# Side-chain swaps in a nanobody against a tail terminator

A tryptophan, the largest of the amino acids, closes the sequence of the target, a tail terminator protein.

Target sequence: MPRIVPASVDEWLVPHLRRSLRAEGIDAQVDVVEPPTLDAPLARPLVVVRMDGGAQSSPLTFSCQVGISVLAGARQNDALARRVASLVYAAATDMEIVLASGSPITAVDYGACTTPVGVSDDQDVARRYMTVSYLVVGSW

Starting nanobody binder: QVQLVETGGGLVQPGGSLRLSCTASGFTLGLSLATWYRQAPGKQRELVAVINPAGDRINYTDSVRGRFTISRDNTKNMVYLQMNSLKPEDTAVYYCNVLLNESWGQGTQVTVSS

Co-folded model of the target and the binder:
Amino acid sequence: MPRIVPASVDEWLVPHLRRSLRAEGIDAQVDVVEPPTLDAPLARPLVVVRMDGGAQSSPLTFSCQVGISVLAGARQNDALARRVASLVYAAATDMEIVLASGSPITAVDYGACTTPVGVSDDQDVARRYMTVSYLVVGSW
Amino acid sequence: QVQLVETGGGLVQPGGSLRLSCTASGFTLGLSLATWYRQAPGKQRELVAVINPAGDRINYTDSVRGRFTISRDNTKNMVYLQMNSLKPEDTAVYYCNVLLNESWGQGTQVTVSS
């Protein structure tokens, strides 16, 4: 049996989220690493995509958990963070991502996704966190 | 219920070609990863080819790479396997399947012999 390499879902998902937000008129930083310090107030929304692991579910496929943080606005003004987080969740769970060119994602596990919620941050920024779950194809 | 129907098998001489077709009832193939497997007598079922819903992430087992081509036509709810340069080692019953489906169709027999 050939060696099956797990897909790097973030390599596809990050550009997808960036394009999806730009289509909504939002110029956001979308990245896989959160900066150790934020330059508050943020010049633009920050979306951080974290691969949370998963398991191999068949010889060809893997479950994949992805944590997504959205940072924007201020602690007392979370309107932008809520809007951006809703749009990110919609883009990350849209059934079209299964059909999209180059996508390693073959299914969205909606029952294991969590919608955005507010999370406290020590910095003066609004933060929202969500998780999305996928079934993805590996490569060989 | 997913019902998979494989067609296009037959008897062919070495070096010949066949085109297998896969259809499904009760399921839209275009929404799922589609696969071809084969099973020779007395052997375990083995993966042959895989294609994603968009049709642009394709892979093959090494023994068929360069000779077989998986494709799909989502408007017809069809998946295909074009088999060229057939060898006696390709003799098997060929099955299509989709992600997470545990049921198999009847398959289609491919026999390569002189």
């Amino acid at each position: 049996m050939p060696r099956i390499v797990p897909a790097s879902v973030d390599e596809w998902l990050v550009p997808h989220l960036r394009r999806s937000l730009r289509a909504e008129g939002i110029d956001a930083q979308v990245d896989v690493v959160e900066p150790p310090t934020l330059d508050a107030p943020l010049a633009r929304p920050l979306v951080v995509v974290r691969m949370d692991g998963g398991a191999q579910s068949s010889p060809l496929t893997f479950s994949c958990q992805v944590g997504i943080s959205v940072l924007a606005g201020a602690r007392q003004n979370d309107a932008l963070a809520r809007r951006v987080a809703s749009l990110v969740y919609a883009a990350a769970t849209d059934m079209e991502i299964v059909l999209a060119s180059g996508s390693p994602i073959t299914a969205v596990d909606y029952g294991a996704c969590t919608t955005p919620v507010g999370v406290s941050d020590d910095q003066d920024v609004a933060r929202r966190y969500m998780t999305v779950s996928y079934l993805v194809v590996g490569s060989w | 219920q997913v019902q998979l129907v494989e067609t296009g098998g037959g008897l062919v001489q070495p070096g010949g070609s066949l085109r297998l077709s896969c259809t499904a009832s009760g399921f839209t193939l275009g929404l799922s990863l589609a696969t071809w497997y084969r099973q020779a007598p007395g052997k375990q079922r083995e993966l042959v080819a895989v294609i994603n819903p968009a049709g642009d992430r394709i892979n093959y087992t090494d023994s068929v790479r360069g000779r077989f081509t998986i494709s799909r036509d989502n408007t017809k709810n069809m998946v295909y396997l074009q088999m060229n340069s057939l060898k006696p080692e390709d003799t098997a019953v060929y099955y299509c399947n989709v992600l997470l489906n545990e049921s198999w169709g009847q398959g289609t027999q491919v026999t390569v012999s002189s």

All structures and outcomes were computed by structure prediction, and none was measured at the bench. Each step was compared with the current lead, and its swaps were carried forward only if they improved on it. Residues are numbered sequentially along each chain, not by an antibody scheme.

## Step 1: Leu99→Ile

Swapping in Leu99→Ile in CDR3 was predicted to leave the nanobody about as good a binder. Neither this variant nor the starting design could be placed reliably on the target, so contacts could not be compared.

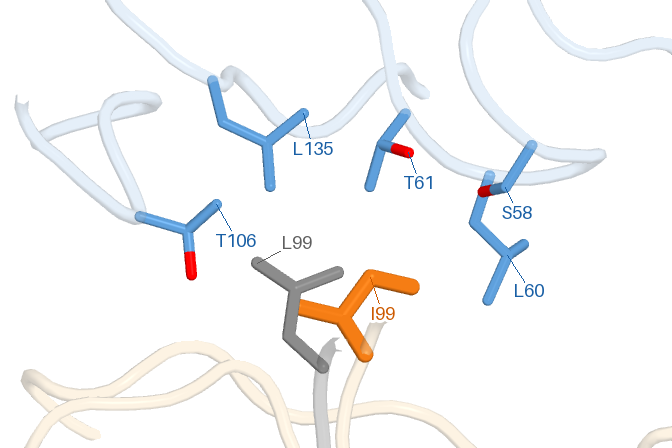
Leu99→Ile, with the old side chain gray, the new one orange, and target residues including Leu60, Thr61 and Thr106 blue. Only one of the repeated predictions is pictured each time, with dashes for its possible hydrogen bonds; the description keeps to bonds found in a majority of the models.

## Step 2: Leu33→Ile and Asn59→Thr

When the binder carried Leu33→Ile in CDR1 and Asn59→Thr in CDR2, its predicted affinity fell. Both swaps added branching beside the backbone, but without a dependable pose the cause remained unknown.

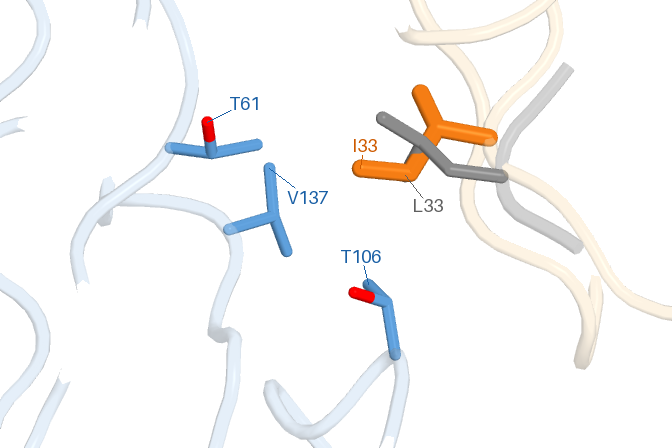
Leu33→Ile near target Thr61, Thr106 and Val137.

## Step 3: Thr35→Arg and Arg57→Thr

Relative to the current lead, Thr35→Arg and Arg57→Thr weakened the modelled association. The pair moved a positive charge from CDR2 to CDR1. Placement stayed uncertain, so no contact explained the loss.

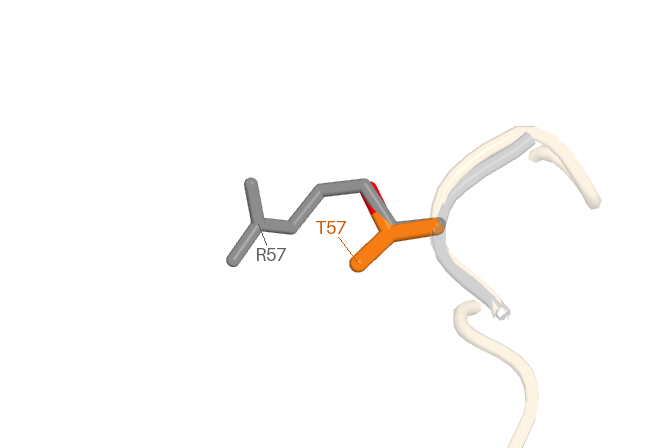
Arg57→Thr, with the old binder laid onto the new pose and no target residue close enough to draw.

## Step 4: Leu33→Phe

With Leu33→Phe swapped in, the nanobody ended up a far stronger predicted binder and became the current lead. It now adopted a well-defined pose, with the CDR1 ring against target Pro104, Thr106 and Val137. A broad aromatic face probably covered this largely nonpolar patch better than leucine or isoleucine could.

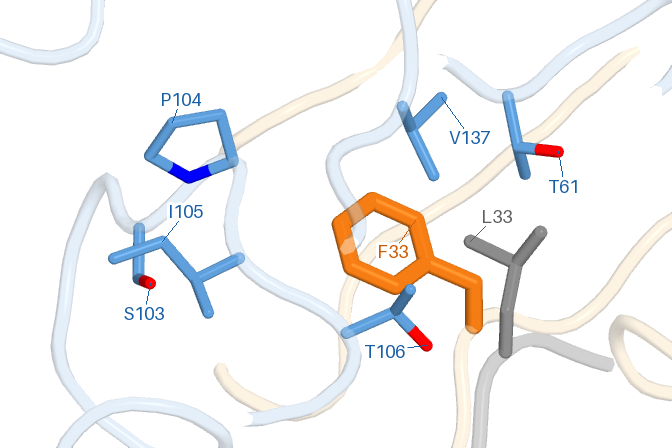
Leu33→Phe near target Pro104, Thr106 and Val137.

## Step 5: Leu31→Met, Pro53→Met and Arg57→Gly

Swapping in Leu31→Met, Pro53→Met and Arg57→Gly was predicted to leave a far weaker binder. Binder Leu31 and Pro53 had rested on target Leu99, while Arg57 had touched target Pro104 and hydrogen-bonded to Ser139 and the Gly102 backbone. The variant had no reliable pose, and no single swap could be blamed.

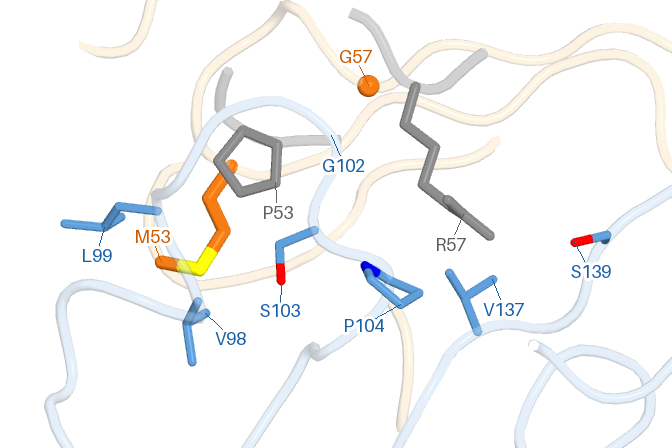
Arg57→Gly and Pro53→Met near target Leu99, Gly102, Pro104 and Ser139.

## Step 6: Leu99→Gln

When the binder carried Leu99→Gln, its predicted affinity fell sharply. The leucine had lain against target Leu60, Thr61 and Thr106, whereas glutamine met only Val137. Binder Glu46 gained contact with target Met1, but binder Arg57 lost its bond to target Gly102. A polar amide was probably a poor substitute for hydrophobic packing here.

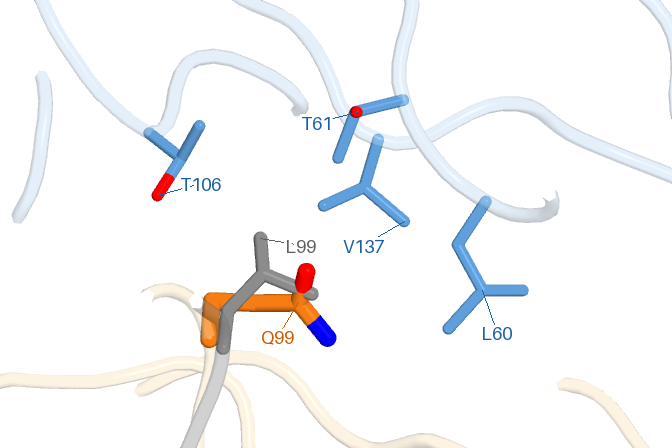
Leu99→Gln near target Leu60, Thr61, Thr106 and Val137.

## Step 7: Thr35→Ala and Asp56→Thr

Relative to the current lead, Thr35→Ala and Asp56→Thr greatly weakened the modelled association, and the pose became uncertain. Binder Thr35 had only grazed target Leu60, while Asp56 in CDR2 had hydrogen-bonded to target Ser101 and the Gly102 backbone. Losing the aspartate seemed the likelier cause, though it was not tested alone.

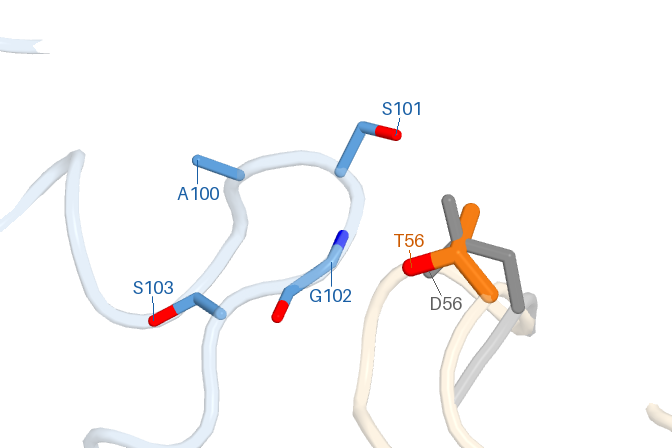
Asp56→Thr near target Ser101 and Gly102, with the variant laid onto the earlier pose.

## Step 8: Leu99→Ile and Leu100→Gly

With Leu99→Ile and Leu100→Gly swapped in, the nanobody was predicted to bind much like the current lead. Isoleucine kept contact with target Leu60 and Thr61 but not Thr106, and glycine gave up target Leu135. Those lost CDR3 contacts appeared dispensable, unless the swaps offset each other.

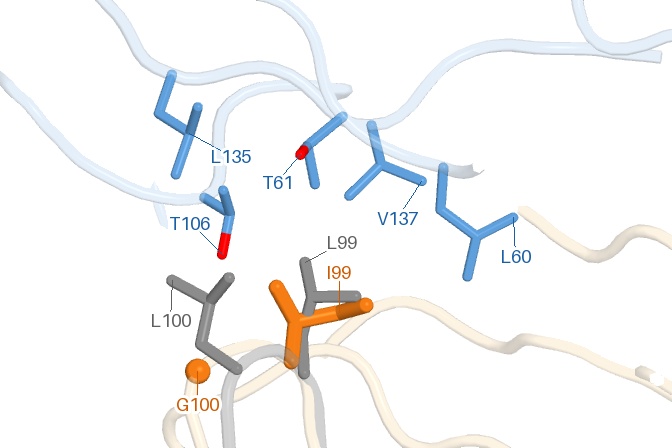
Leu99→Ile and Leu100→Gly near target Leu60, Thr61 and Leu135.

## Step 9: Ala54→Thr and Asn59→Leu

Swapping in Ala54→Thr and Asn59→Leu in CDR2 was predicted to leave a much weaker binder. Threonine settled on target Ser101, which alanine had only brushed. Leucine touched target Pro2 and Trp140 but could not replace asparagine's hydrogen bonds to that tryptophan.

Binder Leu47 and Val50 also parted from target Trp140, and binder Phe33 from target Pro104. New hydrogen bonds elsewhere, to target Gly138 and Trp140, apparently did not compensate.

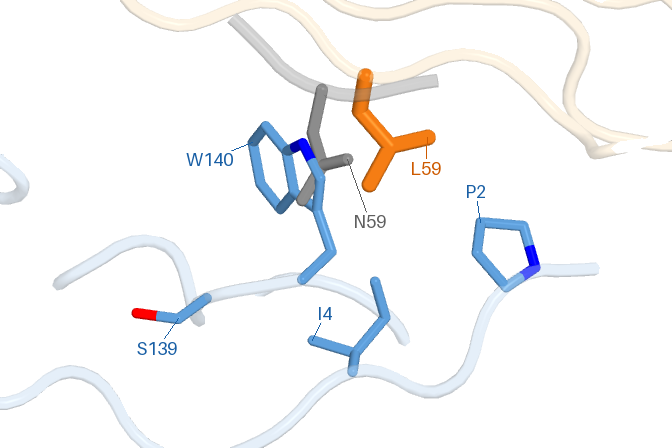
Asn59→Leu near target Pro2 and Trp140.

## Step 10: Arg57→His

When the binder carried Arg57→His, its predicted affinity dropped steeply. Histidine stayed against target Pro104 but lost the hydrogen bonds to Ser139 and the Gly102 backbone. The shorter side chain probably could not reach polar partners that mattered in this lead.

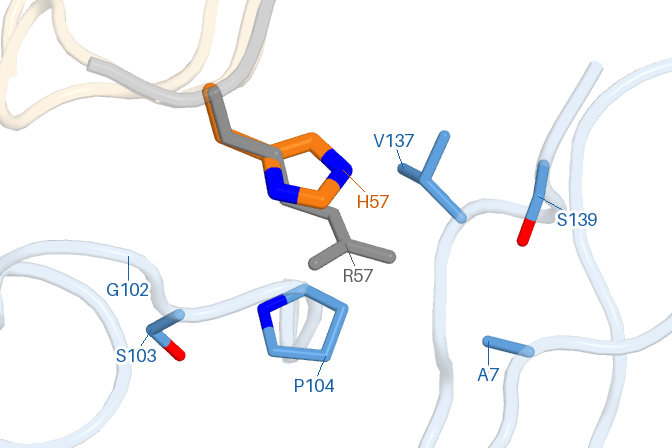
Arg57→His near target Gly102, Pro104 and Ser139.

## Step 11: Asn59→Arg and Leu99→Ile

Relative to the current lead, Asn59→Arg and Leu99→Ile strengthened the modelled association, and both were kept. Arginine preserved the packing and backbone hydrogen bond at target Trp140 and added a bond to Ser139. Isoleucine lay against target Leu60 and Val137. Binder Leu47 gained target Pro2, while binder Arg57 lost its bond to target Gly102.

Because the isoleucine had made little difference in earlier steps, arginine's polar reach was a plausible explanation, but neither swap was isolated in this lead.

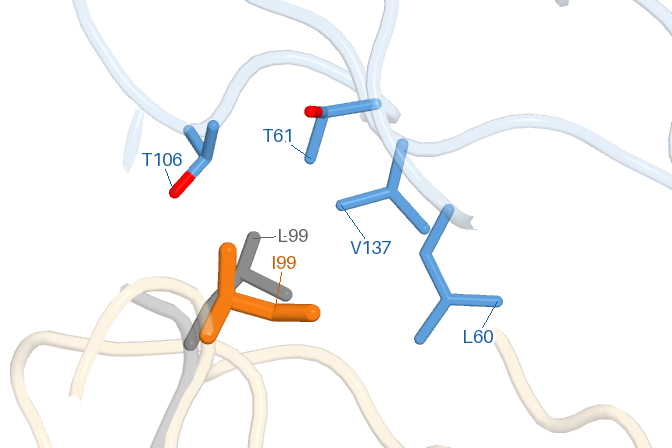
Leu99→Ile near target Leu60, Thr61 and Val137.

## Step 12: Pro53→Val

With Pro53→Val swapped in, the nanobody ended up a weaker predicted binder. Valine touched target Val98 as well as Leu99, and the binder gained contacts elsewhere with target Ile105 and Gly138. These gains did not explain the decline; proline's rigidity may have helped shape CDR2.

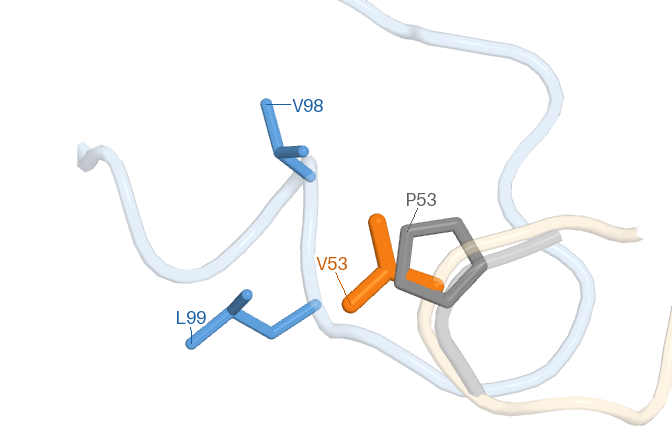
Pro53→Val near target Val98 and Leu99.

## Step 13: Asp56→Asn and Arg59→Trp

Swapping in Asp56→Asn and Arg59→Trp was predicted to leave a weaker binder. Asparagine lost the aspartate's bonds to target Ser101 and Gly102. Tryptophan lay against target Ile4 and Trp140 and bonded to the Pro2 backbone, replacing arginine's bonds to Ser139 and Trp140. The pose shifted and binder Phe33 left target Pro104 and Thr106, so the cost may have been spread across the interface.

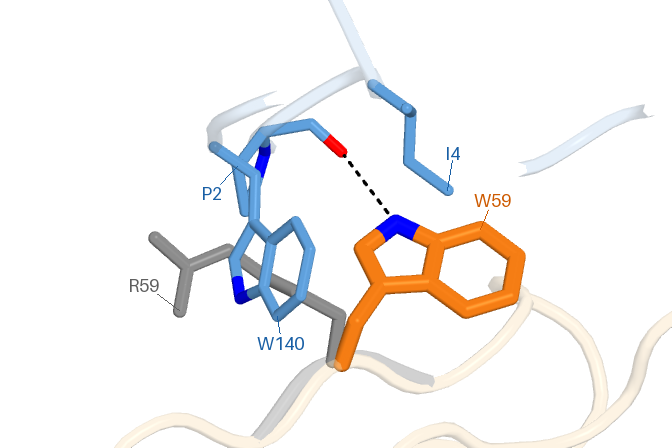
Arg59→Trp near target Pro2, Ile4 and Trp140, with the old binder laid onto the new pose.

## Step 14: Phe33→Ile, Arg59→Tyr and Ile99→Arg

When the binder carried Phe33→Ile, Arg59→Tyr and Ile99→Arg, its predicted affinity fell sharply, and no trustworthy pose remained. Removing the ring from target Pro104, replacing the partner of target Ser139 and Trp140, and bringing charge toward target Leu60 could each have contributed.

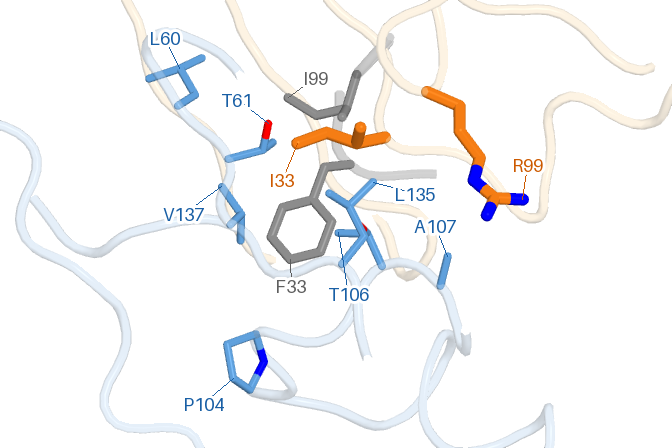
Phe33→Ile and Ile99→Arg near target Leu60, Pro104, Thr106 and Val137.

## Step 15: Leu29→Tyr, Ser32→Asn and Arg57→Tyr

Relative to the current lead, Leu29→Tyr, Ser32→Asn and Arg57→Tyr strengthened the modelled association, and all three were kept. In CDR1, Asn32 hydrogen-bonded to the side chain and backbone of target Thr106, whereas serine had made no lasting contact. Binder Tyr57 stayed on target Pro104 and added a bond to the Gly138 backbone. Binder position 29 had no steady contact before or after. The new hydrogen bonds probably helped, though their contributions could not be separated.

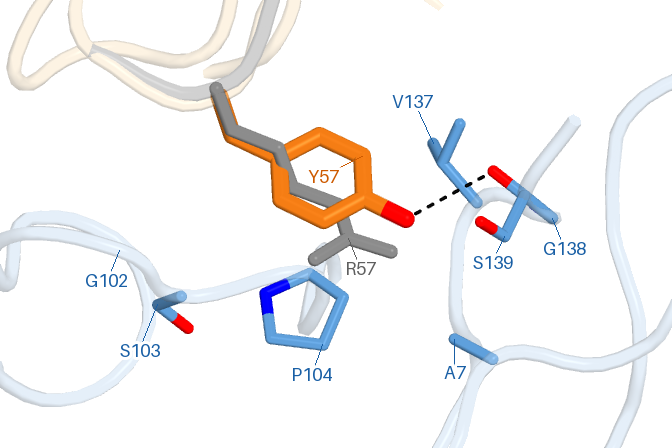
Arg57→Tyr near target Pro104, Gly138 and Ser139.

## Step 16: Pro53→Lys and Asp56→Tyr

With Pro53→Lys and Asp56→Tyr swapped in, the nanobody ended up a far weaker predicted binder and could no longer be placed reliably. Proline had rested on target Val98 and Leu99, and aspartate had bonded to Ser101 and Gly102. A charge at the nonpolar patch and a bulky ring at the polar loop were both plausible mismatches.

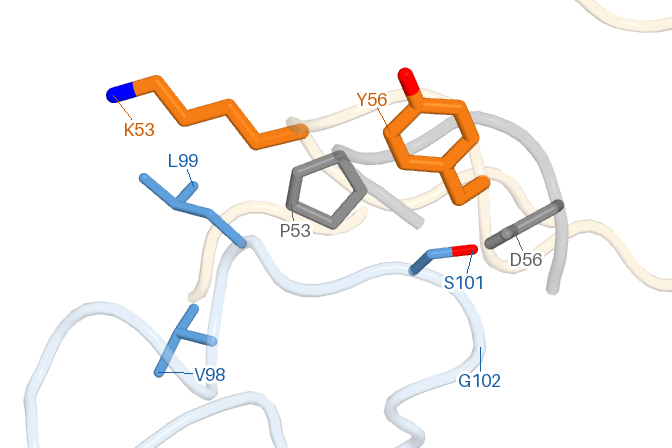
Asp56→Tyr and Pro53→Lys near target Val98, Leu99, Ser101 and Gly102.

## Step 17: Leu31→Tyr and Val50→Tyr

Swapping in Leu31→Tyr in CDR1 and Val50→Tyr in CDR2 was predicted to leave a much weaker binder. Binder Tyr31 still met target Leu99. Binder Tyr50 kept target Trp140, traded Leu60 for Val137 and bonded to the Gly138 backbone. Meanwhile binder Tyr57 lost its bond to that glycine, and binder Asn32 lost its packing and backbone bond at target Thr106. The added bulk may have displaced these neighbours.

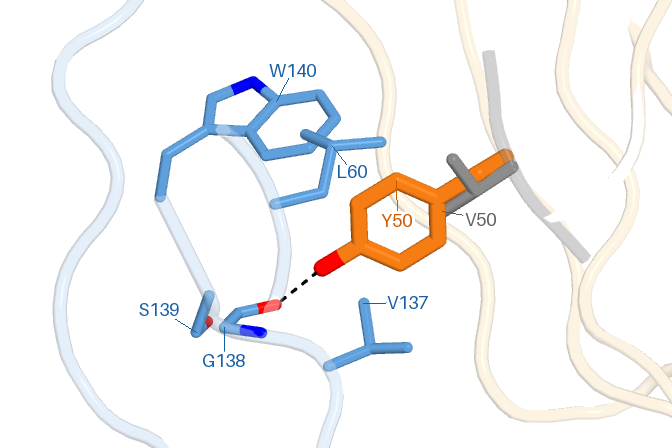
Val50→Tyr near target Leu60, Val137, Gly138 and Trp140.

## Step 18: Phe33→Tyr

When the binder carried Phe33→Tyr, its predicted affinity fell. The ring kept its packing partners and gained a hydrogen bond to the backbone of target Ser103. However, binder Asn52 lost its bond to that backbone, binder Asn32 its bond to the target Thr106 side chain, and binder Pro53 its contact with target Val98. The hydroxyl seemingly disrupted more than it added.

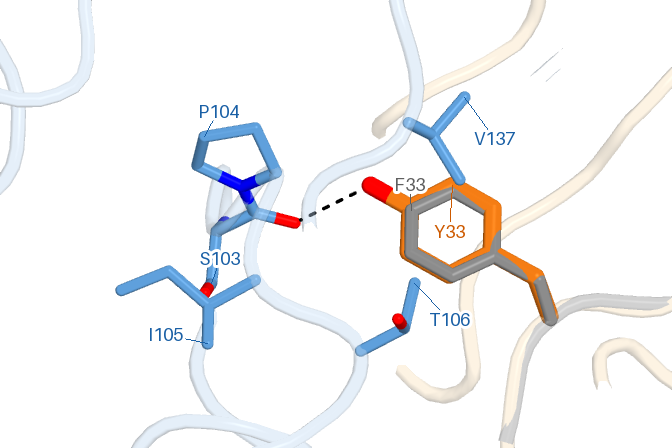
Phe33→Tyr near target Ser103, Pro104, Thr106 and Val137.

## The resulting design and the target's preferences

The best design came from step 15 and was predicted to bind far more strongly than the start. It carried Leu29→Tyr, Ser32→Asn, Leu33→Phe, Arg57→Tyr, Asn59→Arg and Leu99→Ile.

Final sequence: QVQLVETGGGLVQPGGSLRLSCTASGFTYGLNFATWYRQAPGKQRELVAVINPAGDYIRYTDSVRGRFTISRDNTKNMVYLQMNSLKPEDTAVYYCNVILNESWGQGTQVTVSS

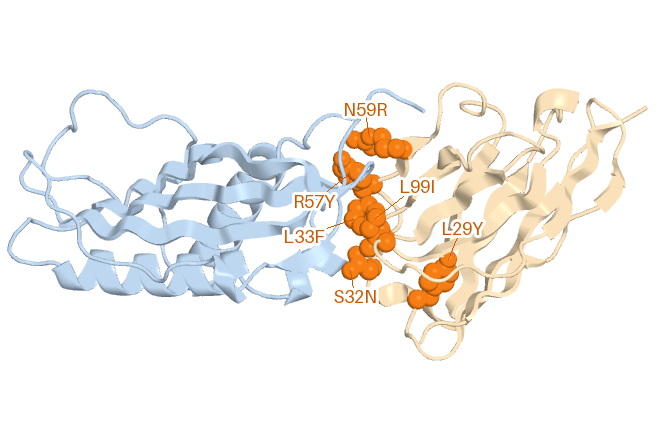
The final complex, with the target pale blue, the binder pale orange and side chains that differ from the start as orange spheres.

The predictions favored a nonpolar core, with binder Phe33 on target Pro104, Thr106 and Val137, and leucine or isoleucine at binder position 99 against target Leu60. Binder Leu31 and Pro53 covered target Leu99, while binder Leu47 and Val50 met target Trp140.

Around that core, they favored hydrogen-bonding side chains on the binder: Asp56 for target Ser101 and Gly102, Arg59 for target Ser139 and Trp140, Asn32 for target Thr106, and Tyr57 for target Gly138. These preferences rested on combined swaps.

Single swaps argued against tyrosine at binder position 33, valine at 53, histidine at 57 and glutamine at 99. Combined swaps cautioned against replacing binder Asp56 or placing tyrosines at 31 and 50, where new contacts came at the expense of established ones.